# Side-chain replacements in a nanobody designed against PhoB

The target is a portion of PhoB, the bacterial transcriptional regulator of the phosphate regulon. The site combines a largely hydrophobic helix face, a strand at the start of the chain and several neighbouring loops.

Target sequence: MVYRGGKEILLNRHEFEILVYLASHPGWVRSKEQIYEAVWTEEVMDYENAVMWCISQLRKKLRNNPKRMPYIETVWGMGYKFNSGI

Starting nanobody (VHH): QLQLVESGGGLVQPGGSLRLSCAASGFSISEPVMAWVRQPHGKGLEYIATIISAVDVTYYSDSVKGRFTISRDNAKNTLYLQMNSLKPEDTAMYYCARLIGLRYLAFDYKGQGTQVTVSS

Modelled complex:
């Protein structure tokens, strides 16, 4: 059961585990392959799309103040990182 | 010099409450992902509660949801676990941990633990 600000939010297991993986080392860039290998126990034919979909869902569900940088940032050509609030 | 020290465990009757504390030194508890994990005697570690302070997100396992609350006091650099409606199956050694992932119970630091025993 996942909560944000005391309210329940619906993250599936993959979404939550990606969030923990990225947030455990803020600022570290993680490739789609690294995220896939850290989070998925099963083989997935198109893991890049699976990761991208989960990132899209996390961004939507973690939406913050529009004037603030997103918590999950795309580093183009490299992957994703957790932005702790710079 | 990194250290996590758990306290507040003890013997309590079913239906009772306890509040565990985890004092951290050498790093700020608000920056990493922090968790409470437990180990019942003779069993593996179970993740029970997680806090990601930067996004104000908390997680609870099904075994403790609605009964336990994770929180922190950044000024004291201390993590808490409020445990209500305790059951005999909550009997375990309780640890706070700094996580690096959930899939393999991955953490880089864990305290020495505090024992919680729920018995009539």
């Amino acid at each position: 059961m996942v909560y944000r600000g005391g309210k329940e939010i619906l993250l599936n297991r993959h979404e939550f585990e990606i969030l923990v993986y990225l947030a455990s080392h803020p600022g570290w860039v993680r490739s789609k392959e690294q995220i896939y290998e850290a989070v998925w126990t099963e083989e997935v034919m198109d893991y890049e799309n699976a990761v991208m979909w989960c990132i899209s869902q996390l961004r939507k569900k973690l939406r913050n103040n529009p004037k603030r940088m997103p918590y999950i940032e795309t580093v183009w050509g490299m992957g994703y990182k957790f932005n702790s609030g710079i | 010099q990194l250290q996590l020290v758990e306290s507040g465990g003890g013997l309590v009757q079913p239906g009772g409450s306890l509040r565990l504390s985890c004092a951290a030194s050498g790093f700020s508890i608000s920056e990493p992902v922090m968790a409470w994990v437990r180990q019942p005697h003779g069993k593996g570690l179970e993740y029970i509660a997680t806090i990601i302070s930067a996004v104000d997100v908390t997680y609870y396992s099904d075994s403790v949801k609605g009964r336990f609350t994770i929180s922190r006091d950044n000024a004291k650099n201390t993590l808490y676990l409020q445990m209500n409606s305790l059951k005999p199956e909550d009997t375990a050694m309780y640890y706070c941990a700094r996580l690096i992932g959930l899939r393999y119970l991955a953490f880089d630091y864990k305290g020495q633990g505090t024992q919680v025993t729920v018995s009539s």

Every structure and binding effect described here is a computational prediction, with no measurement behind it. Numbering is sequential along each chain, without an antibody scheme. Residues marked as PhoB's or the target's belong to the target, and all others to the binder.

## Step 1: Positions 31 and 100

Aspartate goes in place of Glu31, which grazes target Ala23 and Pro26, and valine in place of Ile100, which rests against target His25. The prediction is no gain, no loss, so the starting design stays. Both shorter side chains keep those contacts, suggesting that the extra length adds little here.

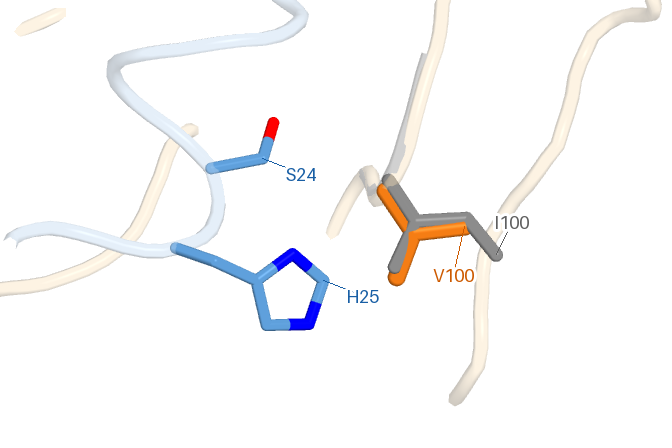
Valine in place of Ile100 near target Ser24 and His25, with the old side chain gray, the new one orange and target residues blue. The close-ups each come from a single predicted structure, whose polar contacts are dashed; the description keeps to bonds found in a majority of the models.

## Step 2: Positions 57 and 59

This step puts tryptophan in place of Val57, which lies against target Arg4, and leucine in place of Tyr59, which meets target Phe16. The pair is predicted to leave the binder binding far less tightly, and is dropped. No reliable bound structure emerges. Tryptophan may be too bulky, but its effect cannot be separated from losing the tyrosine ring.

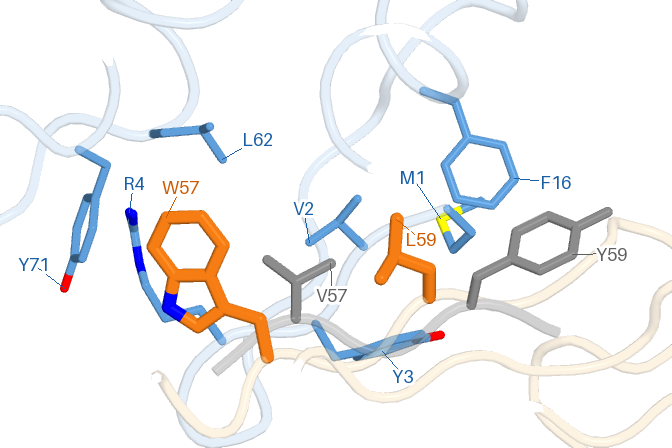
Tryptophan in place of Val57 and leucine in place of Tyr59, with target residues including Tyr3, Arg4 and Phe16.

## Step 3: Positions 31 and 32

Next come arginine in place of Glu31 and alanine in place of Pro32. Both old residues skim target Ala23, and the glutamate also skims target Pro26. In the model, the variant binds more strongly than the start and becomes the best design so far.

Arg31 remains peripheral and Ala32 has no lasting contact, but Ile100 gains a backbone hydrogen bond to target Ser24. The benefit may be indirect, through how the loops settle, and neither replacement can claim it alone.

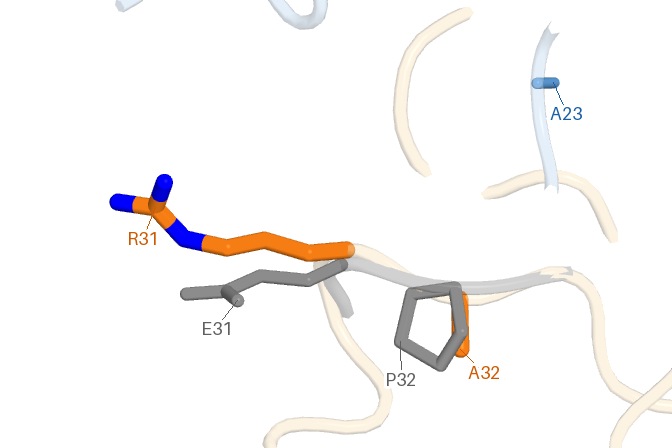
Arginine in place of Glu31 and alanine in place of Pro32, beside target Ala23.

## Step 4: Position 58

Isoleucine goes in place of Thr58, whose backbone hydrogen bonds to that of target Tyr3. Predicted binding neither gains nor loses, so threonine stays. The bond survives, and Val33 picks up target Val20. A main-chain bond plausibly works equally well with either of these branched side chains.

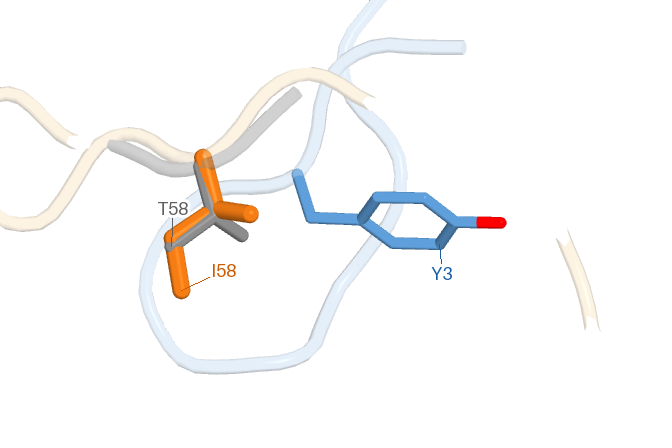
Isoleucine in place of Thr58, next to target Tyr3.

## Step 5: Positions 31, 55 and 100

Here we have tyrosine in place of Arg31, serine in place of Val55 and glutamine in place of Ile100. Arg31 brushes target Ala23 and Pro26. Val55 sits against target Tyr71 and Phe82, Ile100 against target His25, and their backbones bond to target Arg4 and Ser24 respectively. The set is expected to loosen binding greatly and is discarded.

Tyr31 reaches target Ser84 and Gln100 still touches target His25, but Ser55 loses target Phe82 and Arg4. A small polar group probably suits that aromatic patch poorly, although the other replacements may contribute.

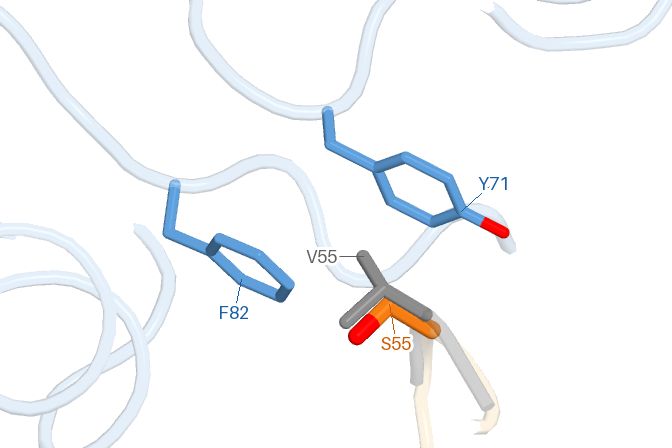
Serine in place of Val55, with target Tyr71 and Phe82.

## Step 6: Positions 33, 52 and 58

The replacements are leucine in place of Val33, tyrosine in place of Ile52 and methionine in place of Thr58. Val33 contacts target Ala23 and Ser24, Ile52 meets target Leu19, and Thr58 pairs with target Tyr3. Modelled binding is far weaker than for the best design so far, so none is kept. The complex is too uncertain to read contacts from, and crowding against the helix is only a guess.

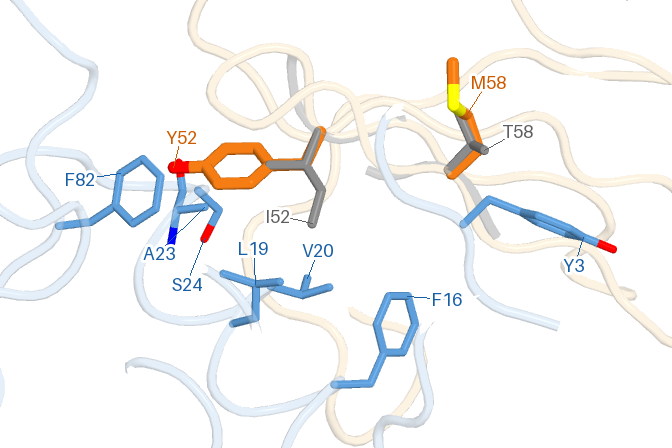
Tyrosine in place of Ile52 and methionine in place of Thr58, overlaid on the earlier design's pose near target Tyr3, Leu19 and Ala23.

## Step 7: Position 102

Asparagine goes in place of Leu102, which covers target Phe16, Glu17 and Val20. This variant comes out even in predicted binding, and leucine stays.

Asn102 only grazes target Tyr21 and Ala38. Elsewhere, Leu99 takes over the bond to target Ser24, Arg103 loses its bond to target Trp40, and Val33 and Tyr59 gain packing. Those gains may offset the losses.

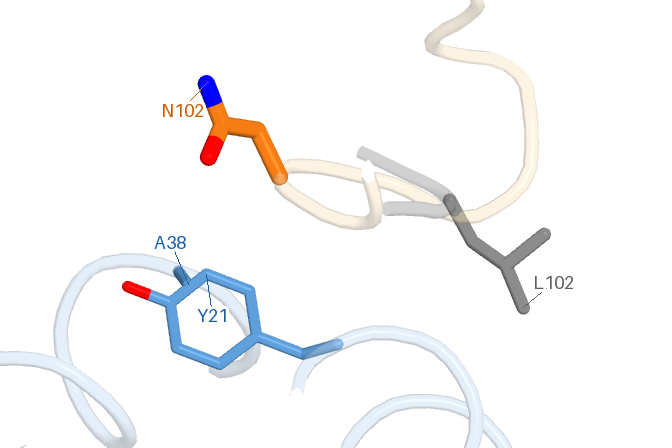
Asparagine in place of Leu102 near target Tyr21 and Ala38, with the old binder overlaid on the new pose.

## Step 8: Positions 33 and 59

This step tries isoleucine in place of Val33, which touches target Ala23 and Ser24, and glutamine in place of Tyr59, which touches target Met1 and Phe16. The computed result is looser binding, so both are left behind.

Ile33 adds target Val20, while Gln59 meets target Val2 and Phe16. An amide may be a poorer partner for phenylalanine than an aromatic ring is, but the larger residue at 33 could also be responsible.

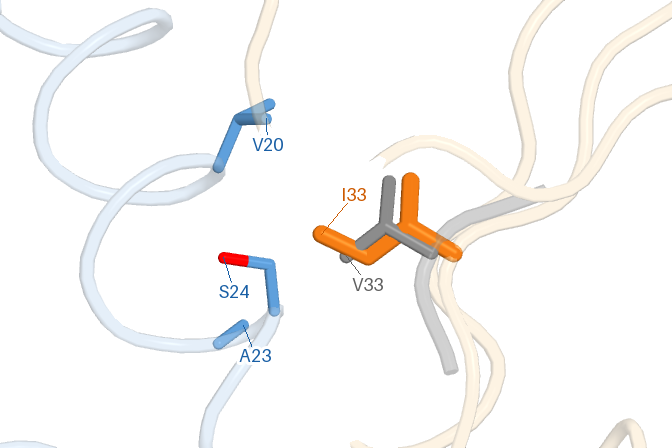
Isoleucine in place of Val33, with target Val20, Ala23 and Ser24.

## Step 9: Position 103

Tyrosine goes in place of Arg103, which hydrogen bonds to the backbone of target Glu37 and Trp40 and leans on target Thr41. The variant is predicted to bind less strongly than the best design so far, so arginine stays.

Tyr103 lies against target Phe16 instead, and Leu102 loses its packing with target Phe16 and Val20. Arginine's reach and multiple hydrogen bond donors probably suit the carbonyls around the helix end in a way tyrosine cannot match.

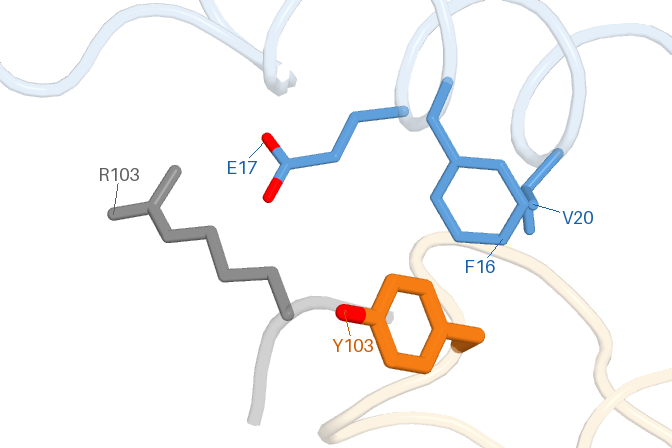
Tyrosine in place of Arg103 near target Phe16, Glu17 and Val20, with the old binder overlaid on the new pose.

## Step 10: Position 50

Serine goes in place of Thr50, which has no consistent contact with PhoB. The serine variant is a keeper, predicted to bind better, and is now the best design so far.

Ser50 lightly touches target Phe16, and Arg103 gains packing against target Ala38. Removing a methyl group may let the surrounding surfaces settle together, since serine itself contributes little contact.

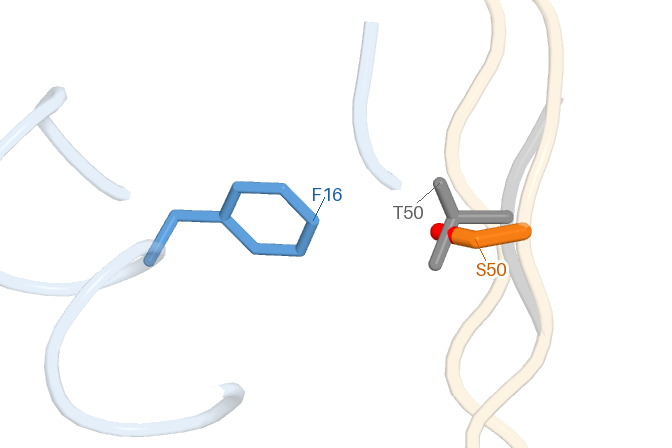
Serine in place of Thr50, beside target Phe16.

## Step 11: Positions 55 and 58

Tyrosine goes in place of both Val55, which engages target Arg4, Tyr71 and Phe82, and Thr58, the backbone partner of target Tyr3. Together they are expected to leave binding far less tight, and neither is kept.

Tyr58 holds its bond and adds packing. Tyr55 retains target Phe82 and bonds to the backbone of target Gly85, but loses target Arg4 and Tyr71, while Ala54 comes off target Phe82. That pattern suggests, without isolating it, that the ring is too large at 55.

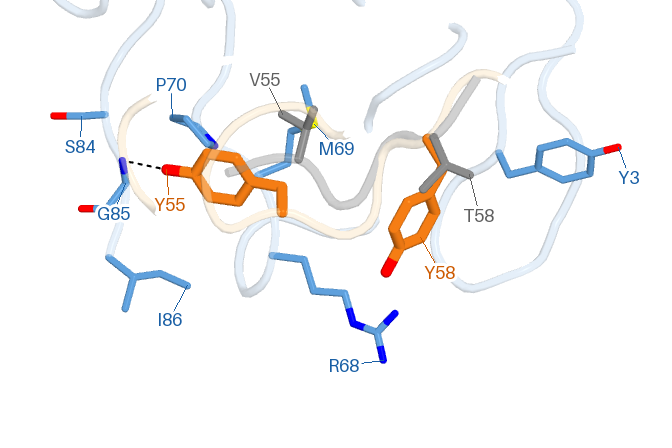
Tyrosines in place of Val55 and Thr58, with target residues including Tyr3, Pro70 and Gly85.

## Step 12: Positions 31 and 100

Now it is glutamate in place of Arg31, which currently hydrogen bonds to target Ser84, and valine in place of Ile100, the partner of target Ser24 and His25. As modelled, the variant binds about as strongly as the best design so far, which stands.

Val100 preserves both interactions, while Glu31 makes only glancing contacts. Tolerating a charge reversal suggests that 31 does not need a positive charge.

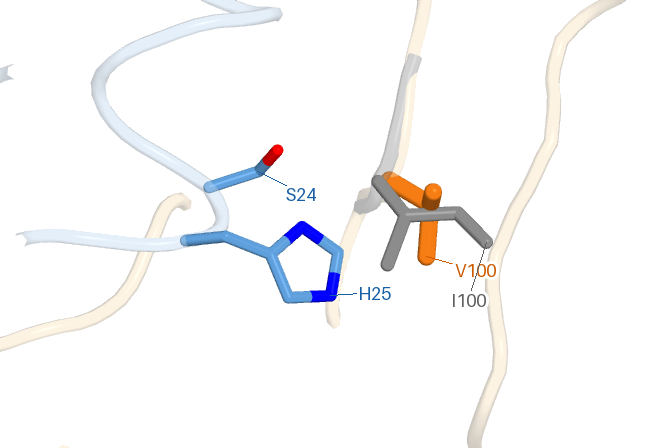
Valine in place of Ile100, with target Ser24 and His25.

## Step 13: Positions 53 and 100

Isoleucine goes in place of Ser53, which has no stable target contact, and valine in place of Ile100, which engages target Ser24 and His25. This one is a drop, with far worse predicted binding.

Ile53 finds no partner either. Val100 stays against target His25 but lacks the backbone bond to target Ser24. Valine kept that bond in step 12, so the combination may shift the loops, though the contacts hardly explain so large a loss.

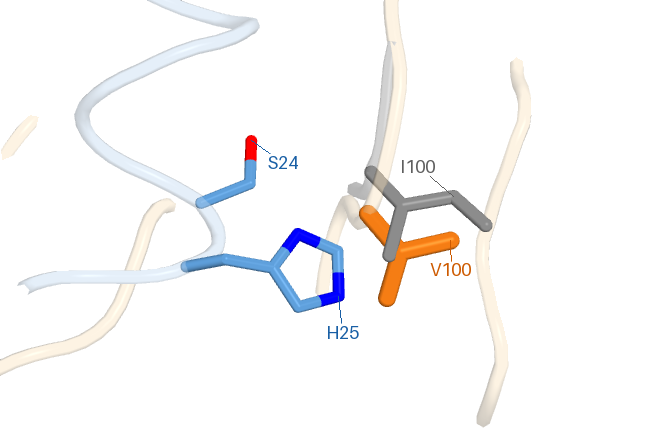
Valine in place of Ile100, alongside target Ser24 and His25.

## Step 14: Position 99

Glutamate goes in place of Leu99, which only skims target Ser24. The replacement is predicted to leave the binder holding far less tightly, so leucine stays.

Glu99 brushes target Val20 and Ser24. Despite some new packing elsewhere, Ile100 loses target Ser24 and His25, and Leu102 loses target Phe16. An unpaired charge beside this hydrophobic face likely disturbs the whole loop.

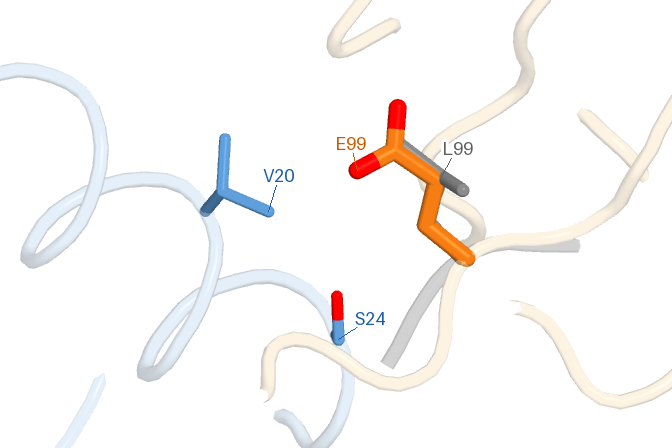
Glutamate in place of Leu99, near target Val20 and Ser24.

## Step 15: Positions 30, 31 and 53

This step combines threonine in place of Ser30, glutamate in place of Arg31 and isoleucine in place of Ser53. Of the old residues only Arg31 has a steady contact, its hydrogen bond to target Ser84. The variant is computed to bind more strongly than the best design so far, and all three carry forward.

Thr30 and Ile53 make no lasting contact, Glu31 grazes target Ala23, Ser24, Pro26 and Ile86, and Val33 gains target Val20. These contacts do not clearly explain the gain. Set against step 13, the effect of Ile53 seems to depend on what accompanies it.

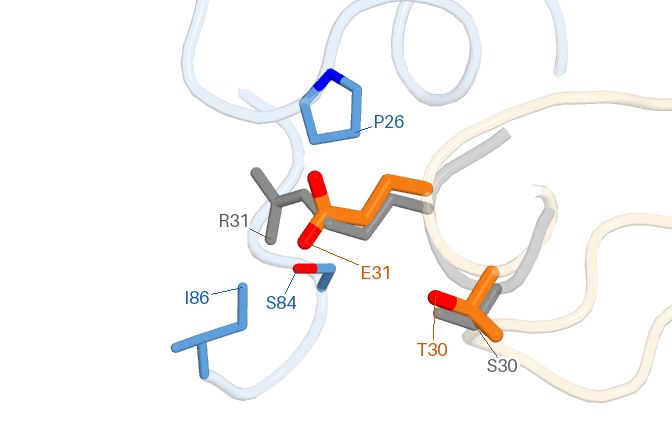
Glutamate in place of Arg31 and threonine in place of Ser30, with target Pro26, Ser84 and Ile86.

## Step 16: Positions 55 and 59

Proline goes in place of Val55, which contacts target Arg4, Tyr71 and Phe82, and glutamate in place of Tyr59, which rests on target Phe16. The variant is predicted to bind worse and is dropped.

Pro55 keeps valine's contacts and adds target Leu62. Glu59 bonds to the backbone of target Met1 and touches target Val2 and Phe16. However, Ala54 loses target Phe82 and Ser84, and Leu102 loses target Val20. Those losses, or a charge beside the target's phenylalanine, may outweigh the additions.

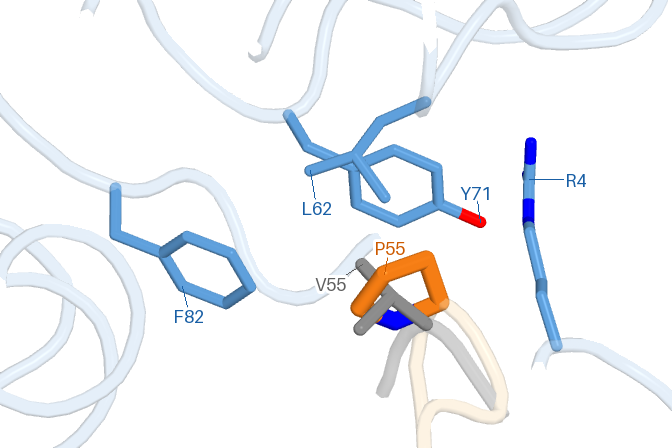
Proline in place of Val55, among target Arg4, Leu62, Tyr71 and Phe82.

## Step 17: Positions 54, 57 and 58

The replacements are valine in place of Ala54, tryptophan in place of Val57 and proline in place of Thr58. Ala54 touches target Phe82 and Ser84, Val57 touches target Arg4 and Leu19, and Thr58 pairs with target Tyr3. Expected binding is far looser, and the set is discarded.

No dependable pose is found, as with Trp57 in step 2. Added bulk is a plausible cause, and proline also lacks the backbone NH used in strand pairing.

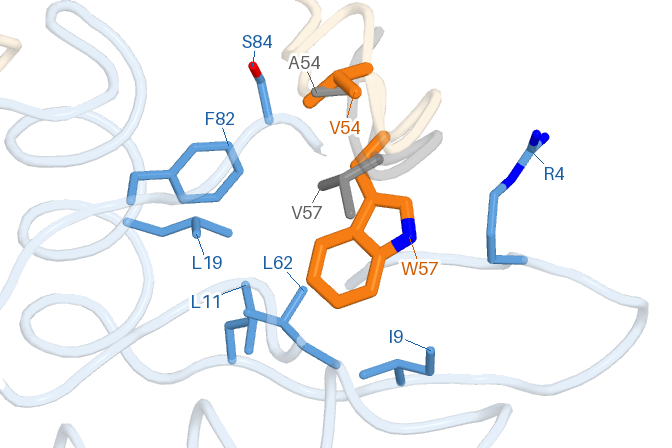
Tryptophan in place of Val57 and valine in place of Ala54, with target residues including Arg4, Leu19 and Phe82.

## Step 18: Positions 32, 50 and 100

Here serine goes in place of Ala32, threonine in place of Ser50 and valine in place of Ile100. Ala32 grazes target Ala23, Ser50 grazes target Phe16, and Ile100 engages target Ser24 and His25. Predicted binding is weaker than for the best design so far, so nothing changes.

Ser32 has no steady partner and Val100 keeps both interactions. Thr50 presses on target Phe16, while Ile52 loses target Ala23. A cost from the restored methyl group would agree with step 10, though it is not isolated here.

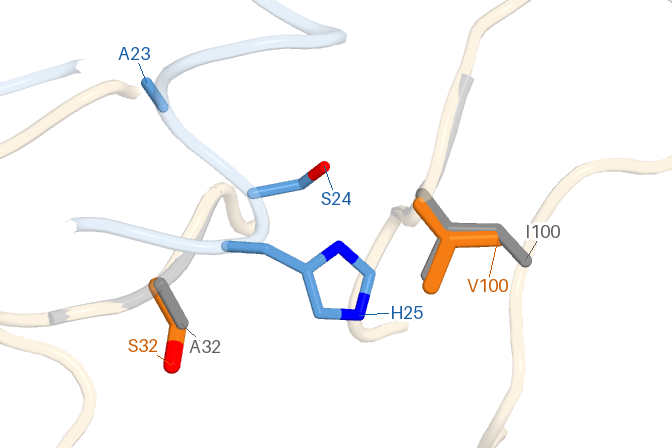
Valine in place of Ile100 and serine in place of Ala32, with target Ala23, Ser24 and His25.

## What PhoB wants from a binder

The best design overall comes from step 15 and is predicted to bind far better than the start. It carries Thr30, Ala32, Ser50 and Ile53, with position 31 back at glutamate.

Final nanobody: QLQLVESGGGLVQPGGSLRLSCAASGFSITEAVMAWVRQPHGKGLEYIASIIIAVDVTYYSDSVKGRFTISRDNAKNTLYLQMNSLKPEDTAMYYCARLIGLRYLAFDYKGQGTQVTVSS

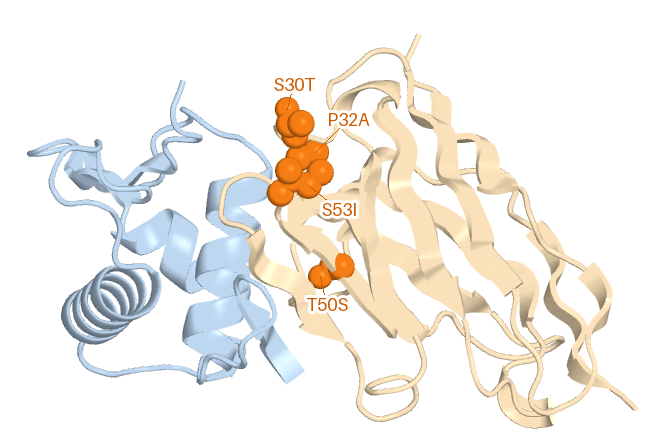
The final complex, with PhoB pale blue, the binder pale orange and side chains that differ from the start as orange spheres.

The predictions favor backbone pairing along the start of the target chain, where Asp56, Thr58 and Tyr60 bond to target Gly5, Tyr3 and Met1. Beside that, they favor compact hydrophobic side chains: Ala54 and Val55 at target Phe82, Ile52 and Val57 at target Leu19, and Val33 on the helix face. Tyr59 supplies an aromatic partner for target Phe16. These preferences rest on combined replacements, so they are tentative.

In the third binding loop, single replacements favor leucine over glutamate at 99 and arginine over tyrosine at 103, where it reaches the target's backbone. Ile100 holds target Ser24 and His25, with valine tolerated in some combinations, while Leu102 can give way to asparagine.

The retained changes all lie at positions with little direct contact, so the predictions favor tuning around the main contacts while preserving them. They argue against a negative charge at 99, and against combinations that put large rings at 52, 55 or 57, serine at 55 or proline at 58, or that remove the ring at 59.